Shaping a minibinder against a phage ABA sandwich domain

A glutamate sits on a strand of our target, the Phage ABA sandwich domain-containing protein, just beyond a cluster of isoleucines. This patch, with charge and grease side by side, is the site for a series of variants of a 91-residue helical minibinder. Every structure and outcome here is computed: the rankings describe predicted interface quality, and no experiment supports them.

Target sequence: MGQVLSIEQMKHLKELGLDTSDASMCFEWNESDSDNMVVTSLDADTNYDYYRTTYTLQDILDKLPCFIGNQVLTIQKLADSYTCLYMEPYSRSIIKITESKELINAAYDMLCWCIENGYVKVGKEE

Starting binder: FITQRIFDLLQELLKELSRDEVRKVFDQMEEFVEEMGDNMTDESVIAMLEKLAKQVGHKNADEIVELAKRSKNKIFAFFLVKGTMNAYLNQ

Each mutant is compared with the parent sequence, meaning the best design up to that point. Mutations are always in the binder.

What does F76->Y do? It adds a hydroxyl to a ring in the binder's fifth helix. The starting design cannot be placed reliably on the target, so F76 has no contacts to report.

Prediction: The mutant ranks lower. Its placement is also uncertain, so there are no contacts to explain why.

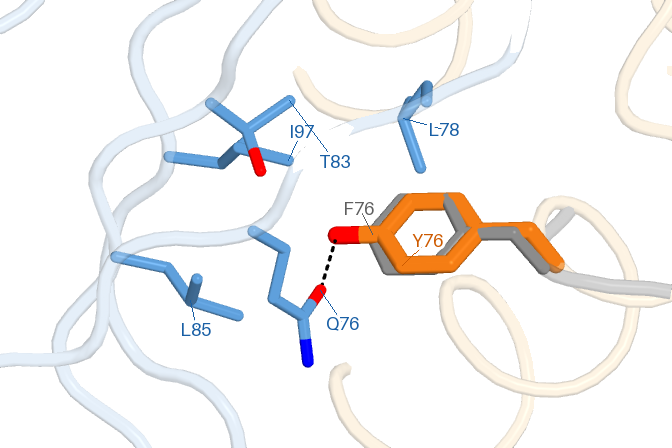
F76->Y, with the old side chain in gray, the new one in orange, and target residues Q76, L78, T83, L85 and I97 in blue. Each close-up shows one of several predicted models, with close polar atoms joined by dashes; some don't hold up in repeat predictions, and the text doesn't count them.

How does T3->E + K72->A fare? The pair adds a negative charge to the first helix and removes a positive one from a loop. Neither old residue has a defined partner.

Prediction: A weaker binder is expected. No dependable pose emerges, and the effects of the two mutations cannot be separated.

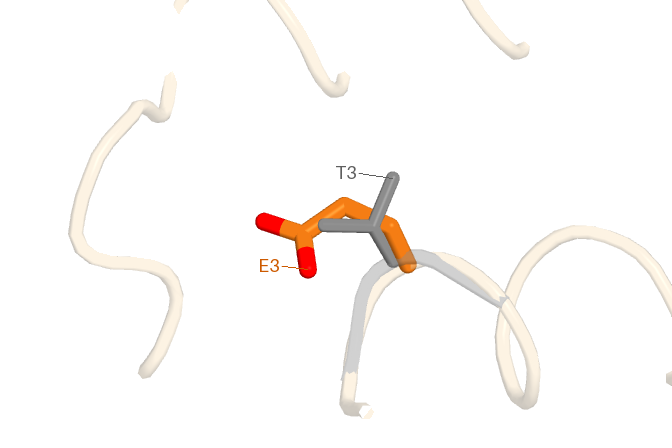
T3->E, with the old binder laid onto the new pose and no target residue near enough to draw.

What about G83->N, which puts an amide side chain in the fifth helix in place of a glycine with no assignable contacts?

Prediction: This ranks below the parent sequence. The binding mode remains unresolved, leaving the cause open.

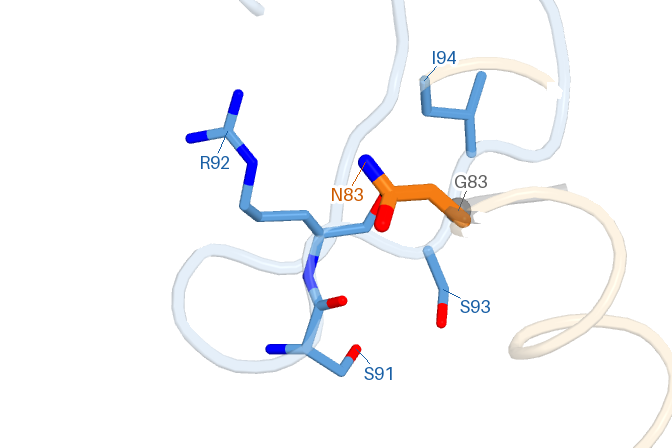
G83->N beside target residues S91, R92, S93 and I94.

What comes of N86->D? Here an amide in the fifth helix, again without defined contacts, becomes an acid of nearly the same shape.

Prediction: The mutant ranks higher and becomes the parent sequence. The binder now has a credible pose, in which D86 hydrogen-bonds to target S91 and rests against target S93. A carboxylate is a good acceptor for a serine hydroxyl, which may help locate the helix on this target loop.

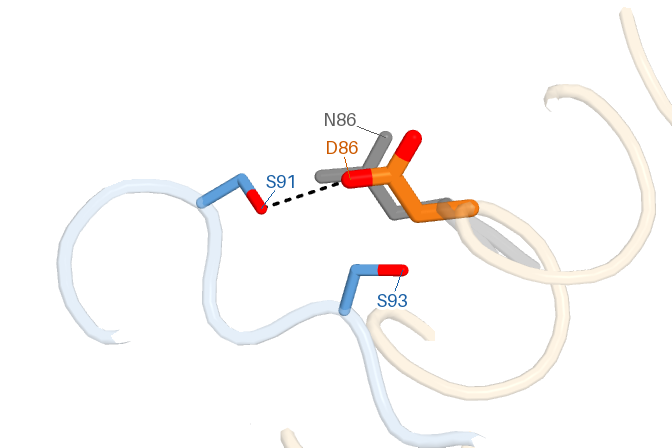
N86->D with target serines S91 and S93.

How does the complex respond to A87->L? The binder's small A87 lies against target I95, and its backbone hydrogen-bonds to target S93.

Prediction: Leucine is predicted to destabilize the complex severely, and the pose is no longer reliable. Although isoleucine is a natural partner for leucine, the helix probably sits too close to the target here to fit the extra carbons.

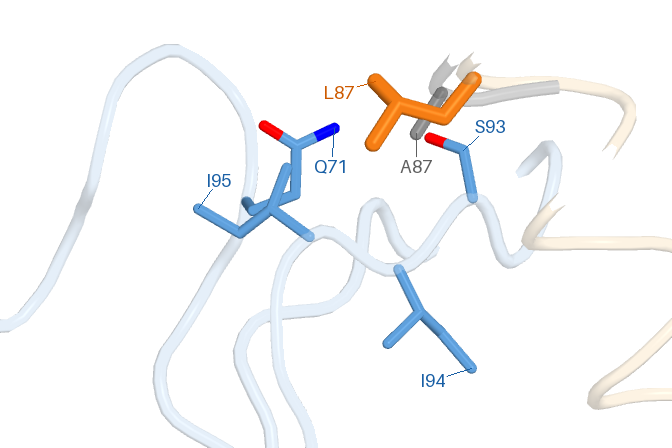
A87->L among target residues Q71, S93, I94 and I95.

What is the effect of F76->L? In the parent sequence, the ring of F76 lies across target Q76, L78 and I97.

Prediction: It ranks far lower, with no settled placement. Leucine keeps the hydrophobic character, so the loss suggests that the broad, flat ring is needed to span these strand residues. Tyrosine's earlier result hints that the plain ring is preferred, though that test uses a different parent sequence.

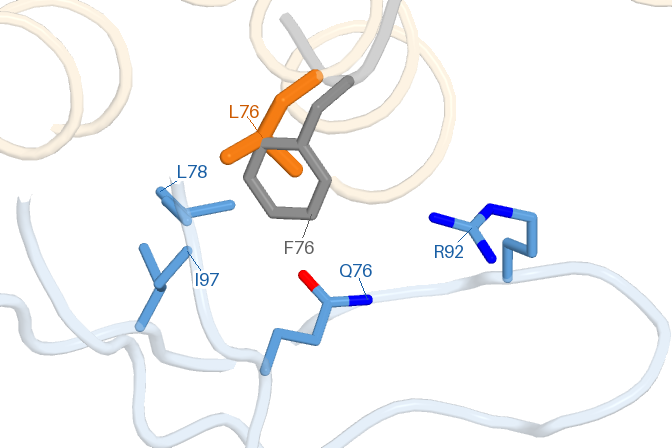
F76->L with target residues Q76, L78, R92 and I97.

Where does L80->W + D86->S land? Binder L80 nestles against target I94 and I97, while D86 engages target S91 and S93.

Prediction: This is expected to be a much weaker binder, and it lacks a trustworthy pose. Tryptophan may crowd the isoleucines, and serine may fall short of the target loop. Either or both could be responsible.

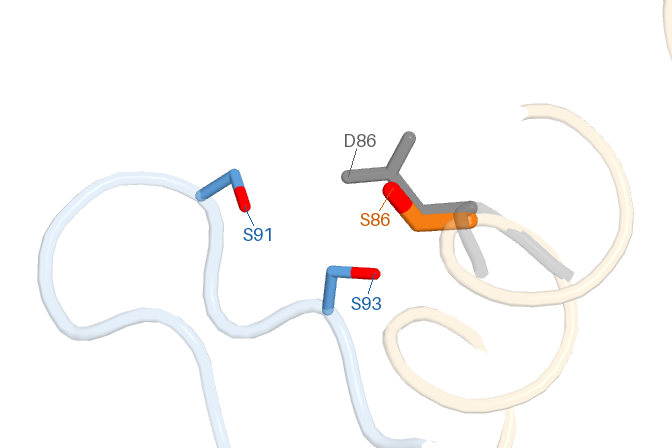
D86->S near target S91 and S93, with the mutant laid onto the earlier design's pose.

What happens with F1->T? The binder's first residue leans on target E99, S100 and K101.

Prediction: The ranking drops, and the binder's position becomes uncertain. Glutamate and lysine have nonpolar stems beneath their charged tips, and threonine is plausibly too short and polar to cover them.

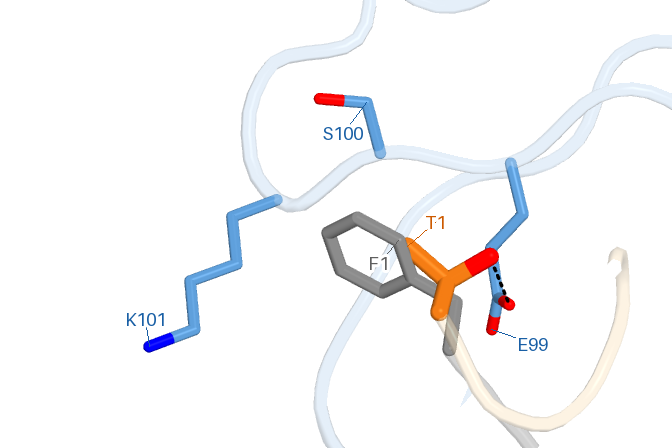
F1->T next to target E99, S100 and K101.

And G83->D? In the current parent sequence, G83 forms a backbone-to-backbone hydrogen bond with target I94.

Prediction: The mutant ranks far lower and has no well-defined pose. A bond between backbones demands a close approach, which likely leaves little room for a side chain. That reading also fits the earlier result with asparagine.

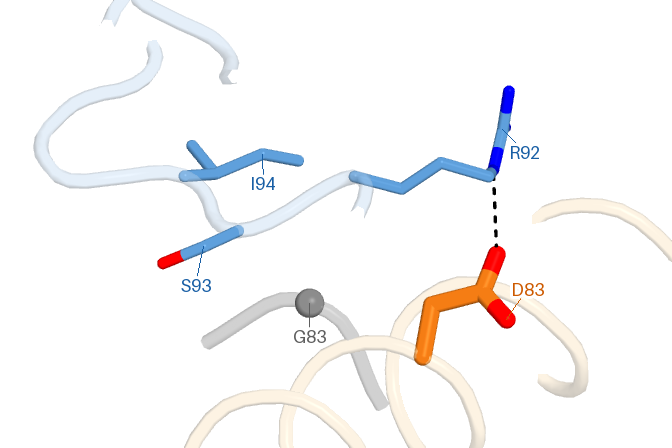
G83->D facing target R92, S93 and I94.

What does T3->Y + Q4->N bring? Binder T3 hydrogen-bonds to target E99 through both backbone and side chain. Binder Q4 bonds to E99 through its own backbone, while its side chain reaches the glutamate's backbone.

Prediction: Weaker binding is expected, and the model cannot place the mutant with confidence. Asparagine may be too short for glutamine's bond, or tyrosine may fit poorly, but the pair does not tell us which.

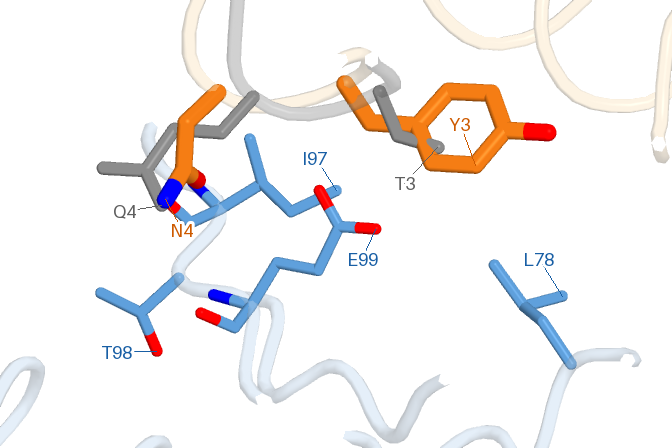
T3->Y + Q4->N alongside target L78, I97, T98 and E99.

How about T3->F + N73->D? T3 has the bonds to target E99 just described. N73, in a binder loop, touches target L78 and hydrogen-bonds to the backbone of target A79.

Prediction: This mutant ranks far higher, and both mutations are carried forward. F3 keeps the backbone bond to E99 and now packs against both L78 and E99 of the target. D73 makes the same contacts as asparagine, while neighboring binder K72 gains a salt bridge to target D80. Covering the leucine and pairing those charges could each help, so neither mutation can take sole credit.

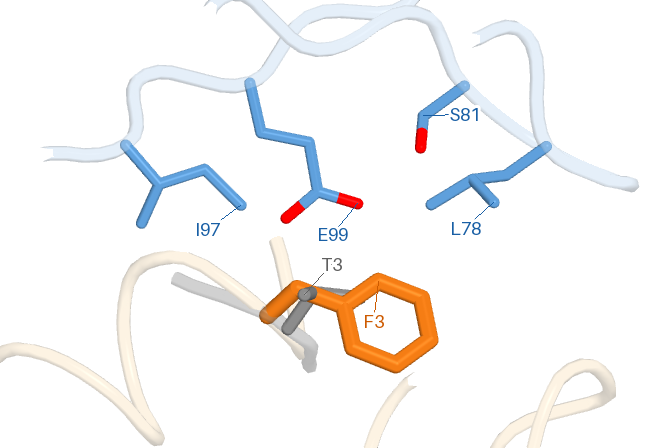
T3->F with target residues L78, S81, I97 and E99.

What follows from F3->I? It exchanges the ring lying on target L78 and E99 for a branched aliphatic group.

Prediction: Isoleucine ranks lower. It touches the same residues and keeps the backbone bond to target E99, so the contacts alone do not explain the gap. Phenylalanine may simply cover the surface more fully.

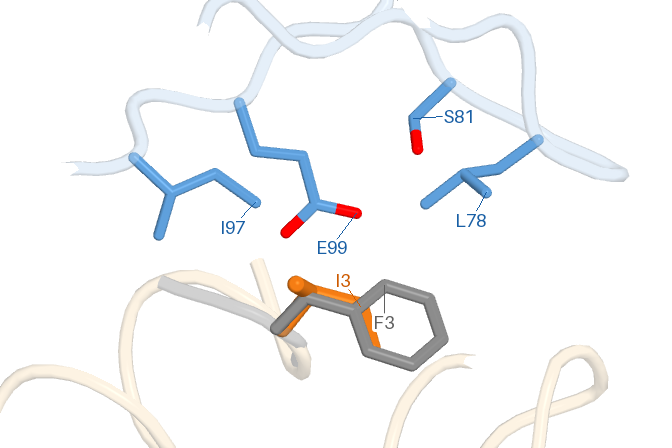
F3->I shown against target L78, S81, I97 and E99.

How does F1->Y compare? The added hydroxyl goes on the ring that contacts target E99, S100 and K101.

Prediction: The ranking is essentially unchanged, and the parent sequence stays. Y1 retains those contacts and adds a hydrogen bond to the backbone of target K101. Such a bond may gain little if it merely replaces bonds to water.

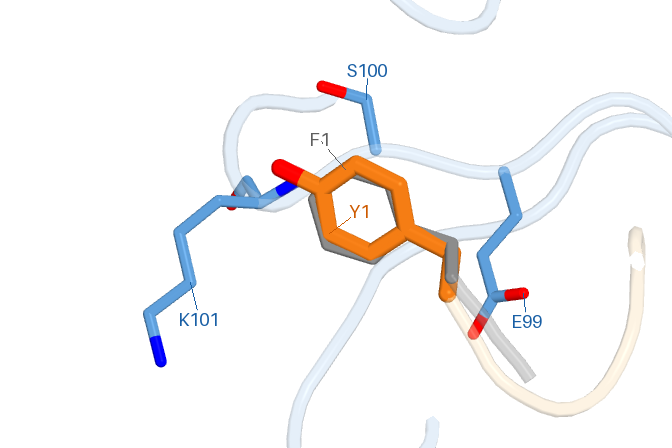
F1->Y beside target E99, S100 and K101.

What is the result of Q4->W + D73->V? Binder Q4 hydrogen-bonds with target E99, and D73 sits on target L78 while bonding to the backbone of target A79.

Prediction: The pair is predicted to destabilize the complex greatly, leaving no reliable pose. Valine's side chain cannot hydrogen-bond, and tryptophan may be too bulky beside the target strand. The share due to each is unknown.

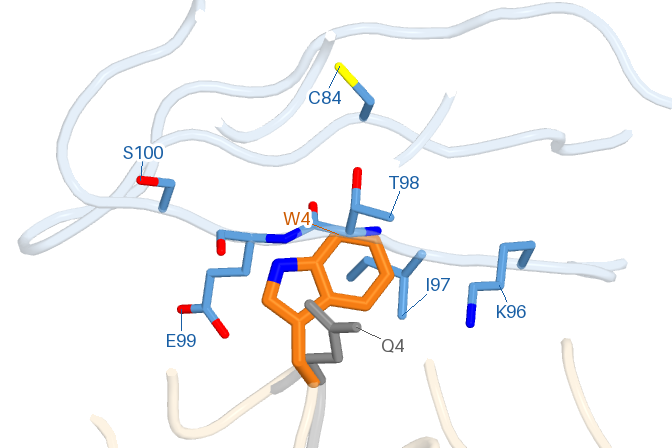
Q4->W near target C84 and K96 through S100, with the mutant laid onto the earlier design's pose.

What of Q4->M + L80->I? The first removes the amide that bonds to the backbone of target E99. The second shifts the branch point of the side chain resting on target I94 and I97.

Prediction: This mutant is expected to be a weaker binder. M4 lies along target I97, T98 and E99 and keeps its backbone bond. Binder I2 gains a backbone bond to E99, and binder F7 reaches target I94. However, I80 only grazes target L85, I94 and I97, while binder F76 loses target I97 and binder A87 loses target I95. A looser fifth helix seems to outweigh the gains along the first, though neither mutation is tested alone.

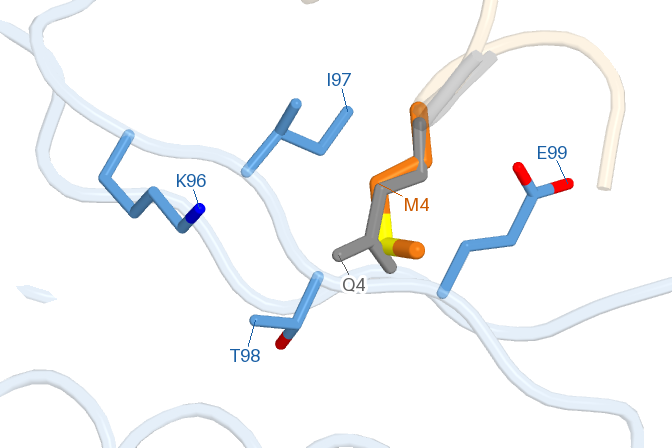
Q4->M along target K96, I97, T98 and E99.

Where does F1->M rank? A flexible thioether chain replaces the ring on target E99, S100 and K101.

Prediction: It ranks higher and is adopted as the parent sequence. M1 contacts target E99 and K101 but not S100, and the backbone of binder I2 gains a hydrogen bond to E99. Methionine may offer the nonpolar reach that threonine lacks while letting the chain end settle more easily than either ring does.

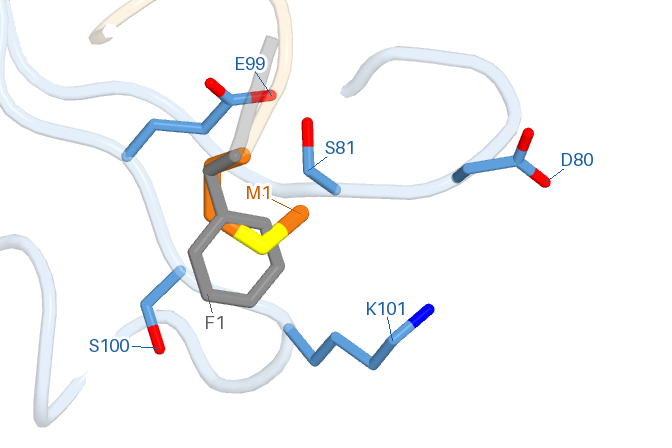
F1->M among target D80, S81, E99, S100 and K101.

What does F7->R change? This phenylalanine in the binder's first helix covers target I95, K96 and I97.

Prediction: A much weaker binder is expected, with no clear docking position. Arginine would bring a positive charge onto a largely hydrophobic stretch and close to a lysine, both probably unfavorable.

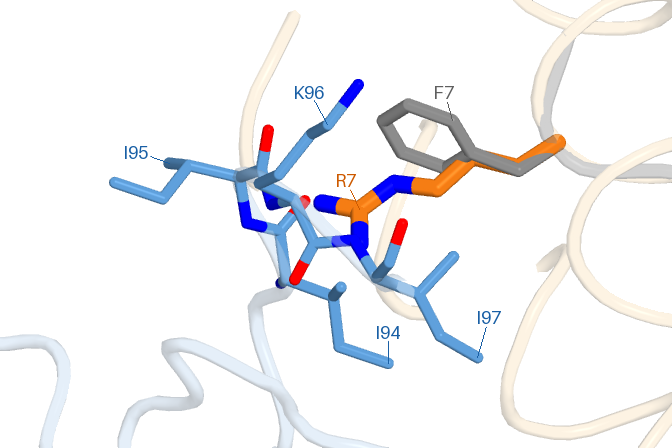
F7->R near target I94, I95, K96 and I97, with the mutant laid onto the earlier design's pose.

How does Q4->G turn out? In this parent sequence, the Q4 side chain hydrogen-bonds to the backbone of target I97, and its own backbone bonds to target E99.

Prediction: The two rank about level, and glutamine is retained. G4 loses the bond to I97 but keeps the one to E99, suggesting that the backbone does most of the work at this position.

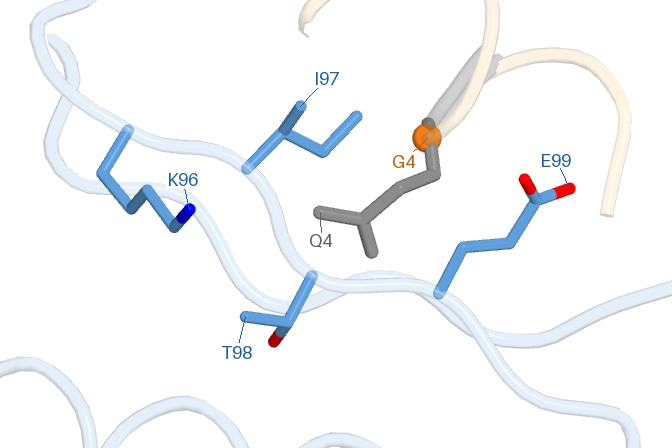
Q4->G with target K96, I97, T98 and E99.

The best design overall carries F1->M + T3->F + N73->D + N86->D. It ranks far above the start and has a confidently predicted interface.

Final binder: MIFQRIFDLLQELLKELSRDEVRKVFDQMEEFVEEMGDNMTDESVIAMLEKLAKQVGHKNADEIVELAKRSKDKIFAFFLVKGTMDAYLNQ

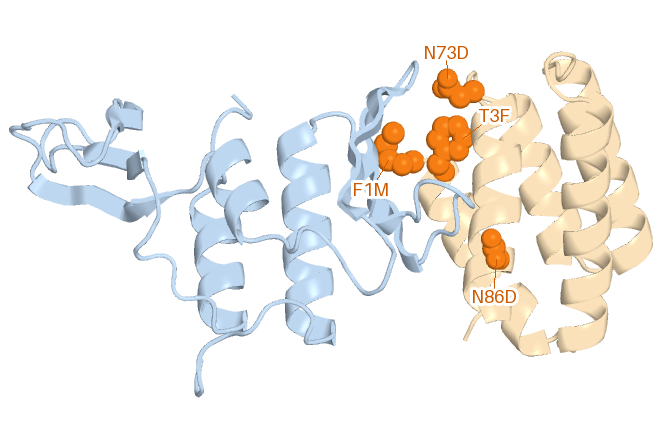
The whole final complex, with the target in pale blue, the binder in pale orange, and side chains that differ from the start as orange spheres.

So what does this target want? Around its E99, the predictions favor the beginning of a helix, where the backbones of binder I2, F3 and Q4 hydrogen-bond to the glutamate. The free amide groups of a helix's first turn are natural partners for a carboxylate. Methionine is the preferred residue at binder position 1, and phenylalanine outranks isoleucine at position 3. Position 4 can do without its side chain.

Across the target's strands, the predictions favor closely fitted hydrophobic groups: binder F7 on target I95 through I97, F76 on target L78 and I97, and probably L80 on target I94 and I97. At the edges they favor polar ones, with binder D86 by the target's serine loop and binder K72 and D73 by target A79 and D80. The evidence for positions 72, 73 and 80 comes only from paired mutations, and in the final model D86 touches target S93 without the earlier bond to S91.

The changes to avoid, by these predictions, are a short polar residue at binder position 1, a positive charge at 7, loss of the ring at 76, and added bulk at 83 or 87, where glycine and alanine appear to let the fifth helix lie close against the target.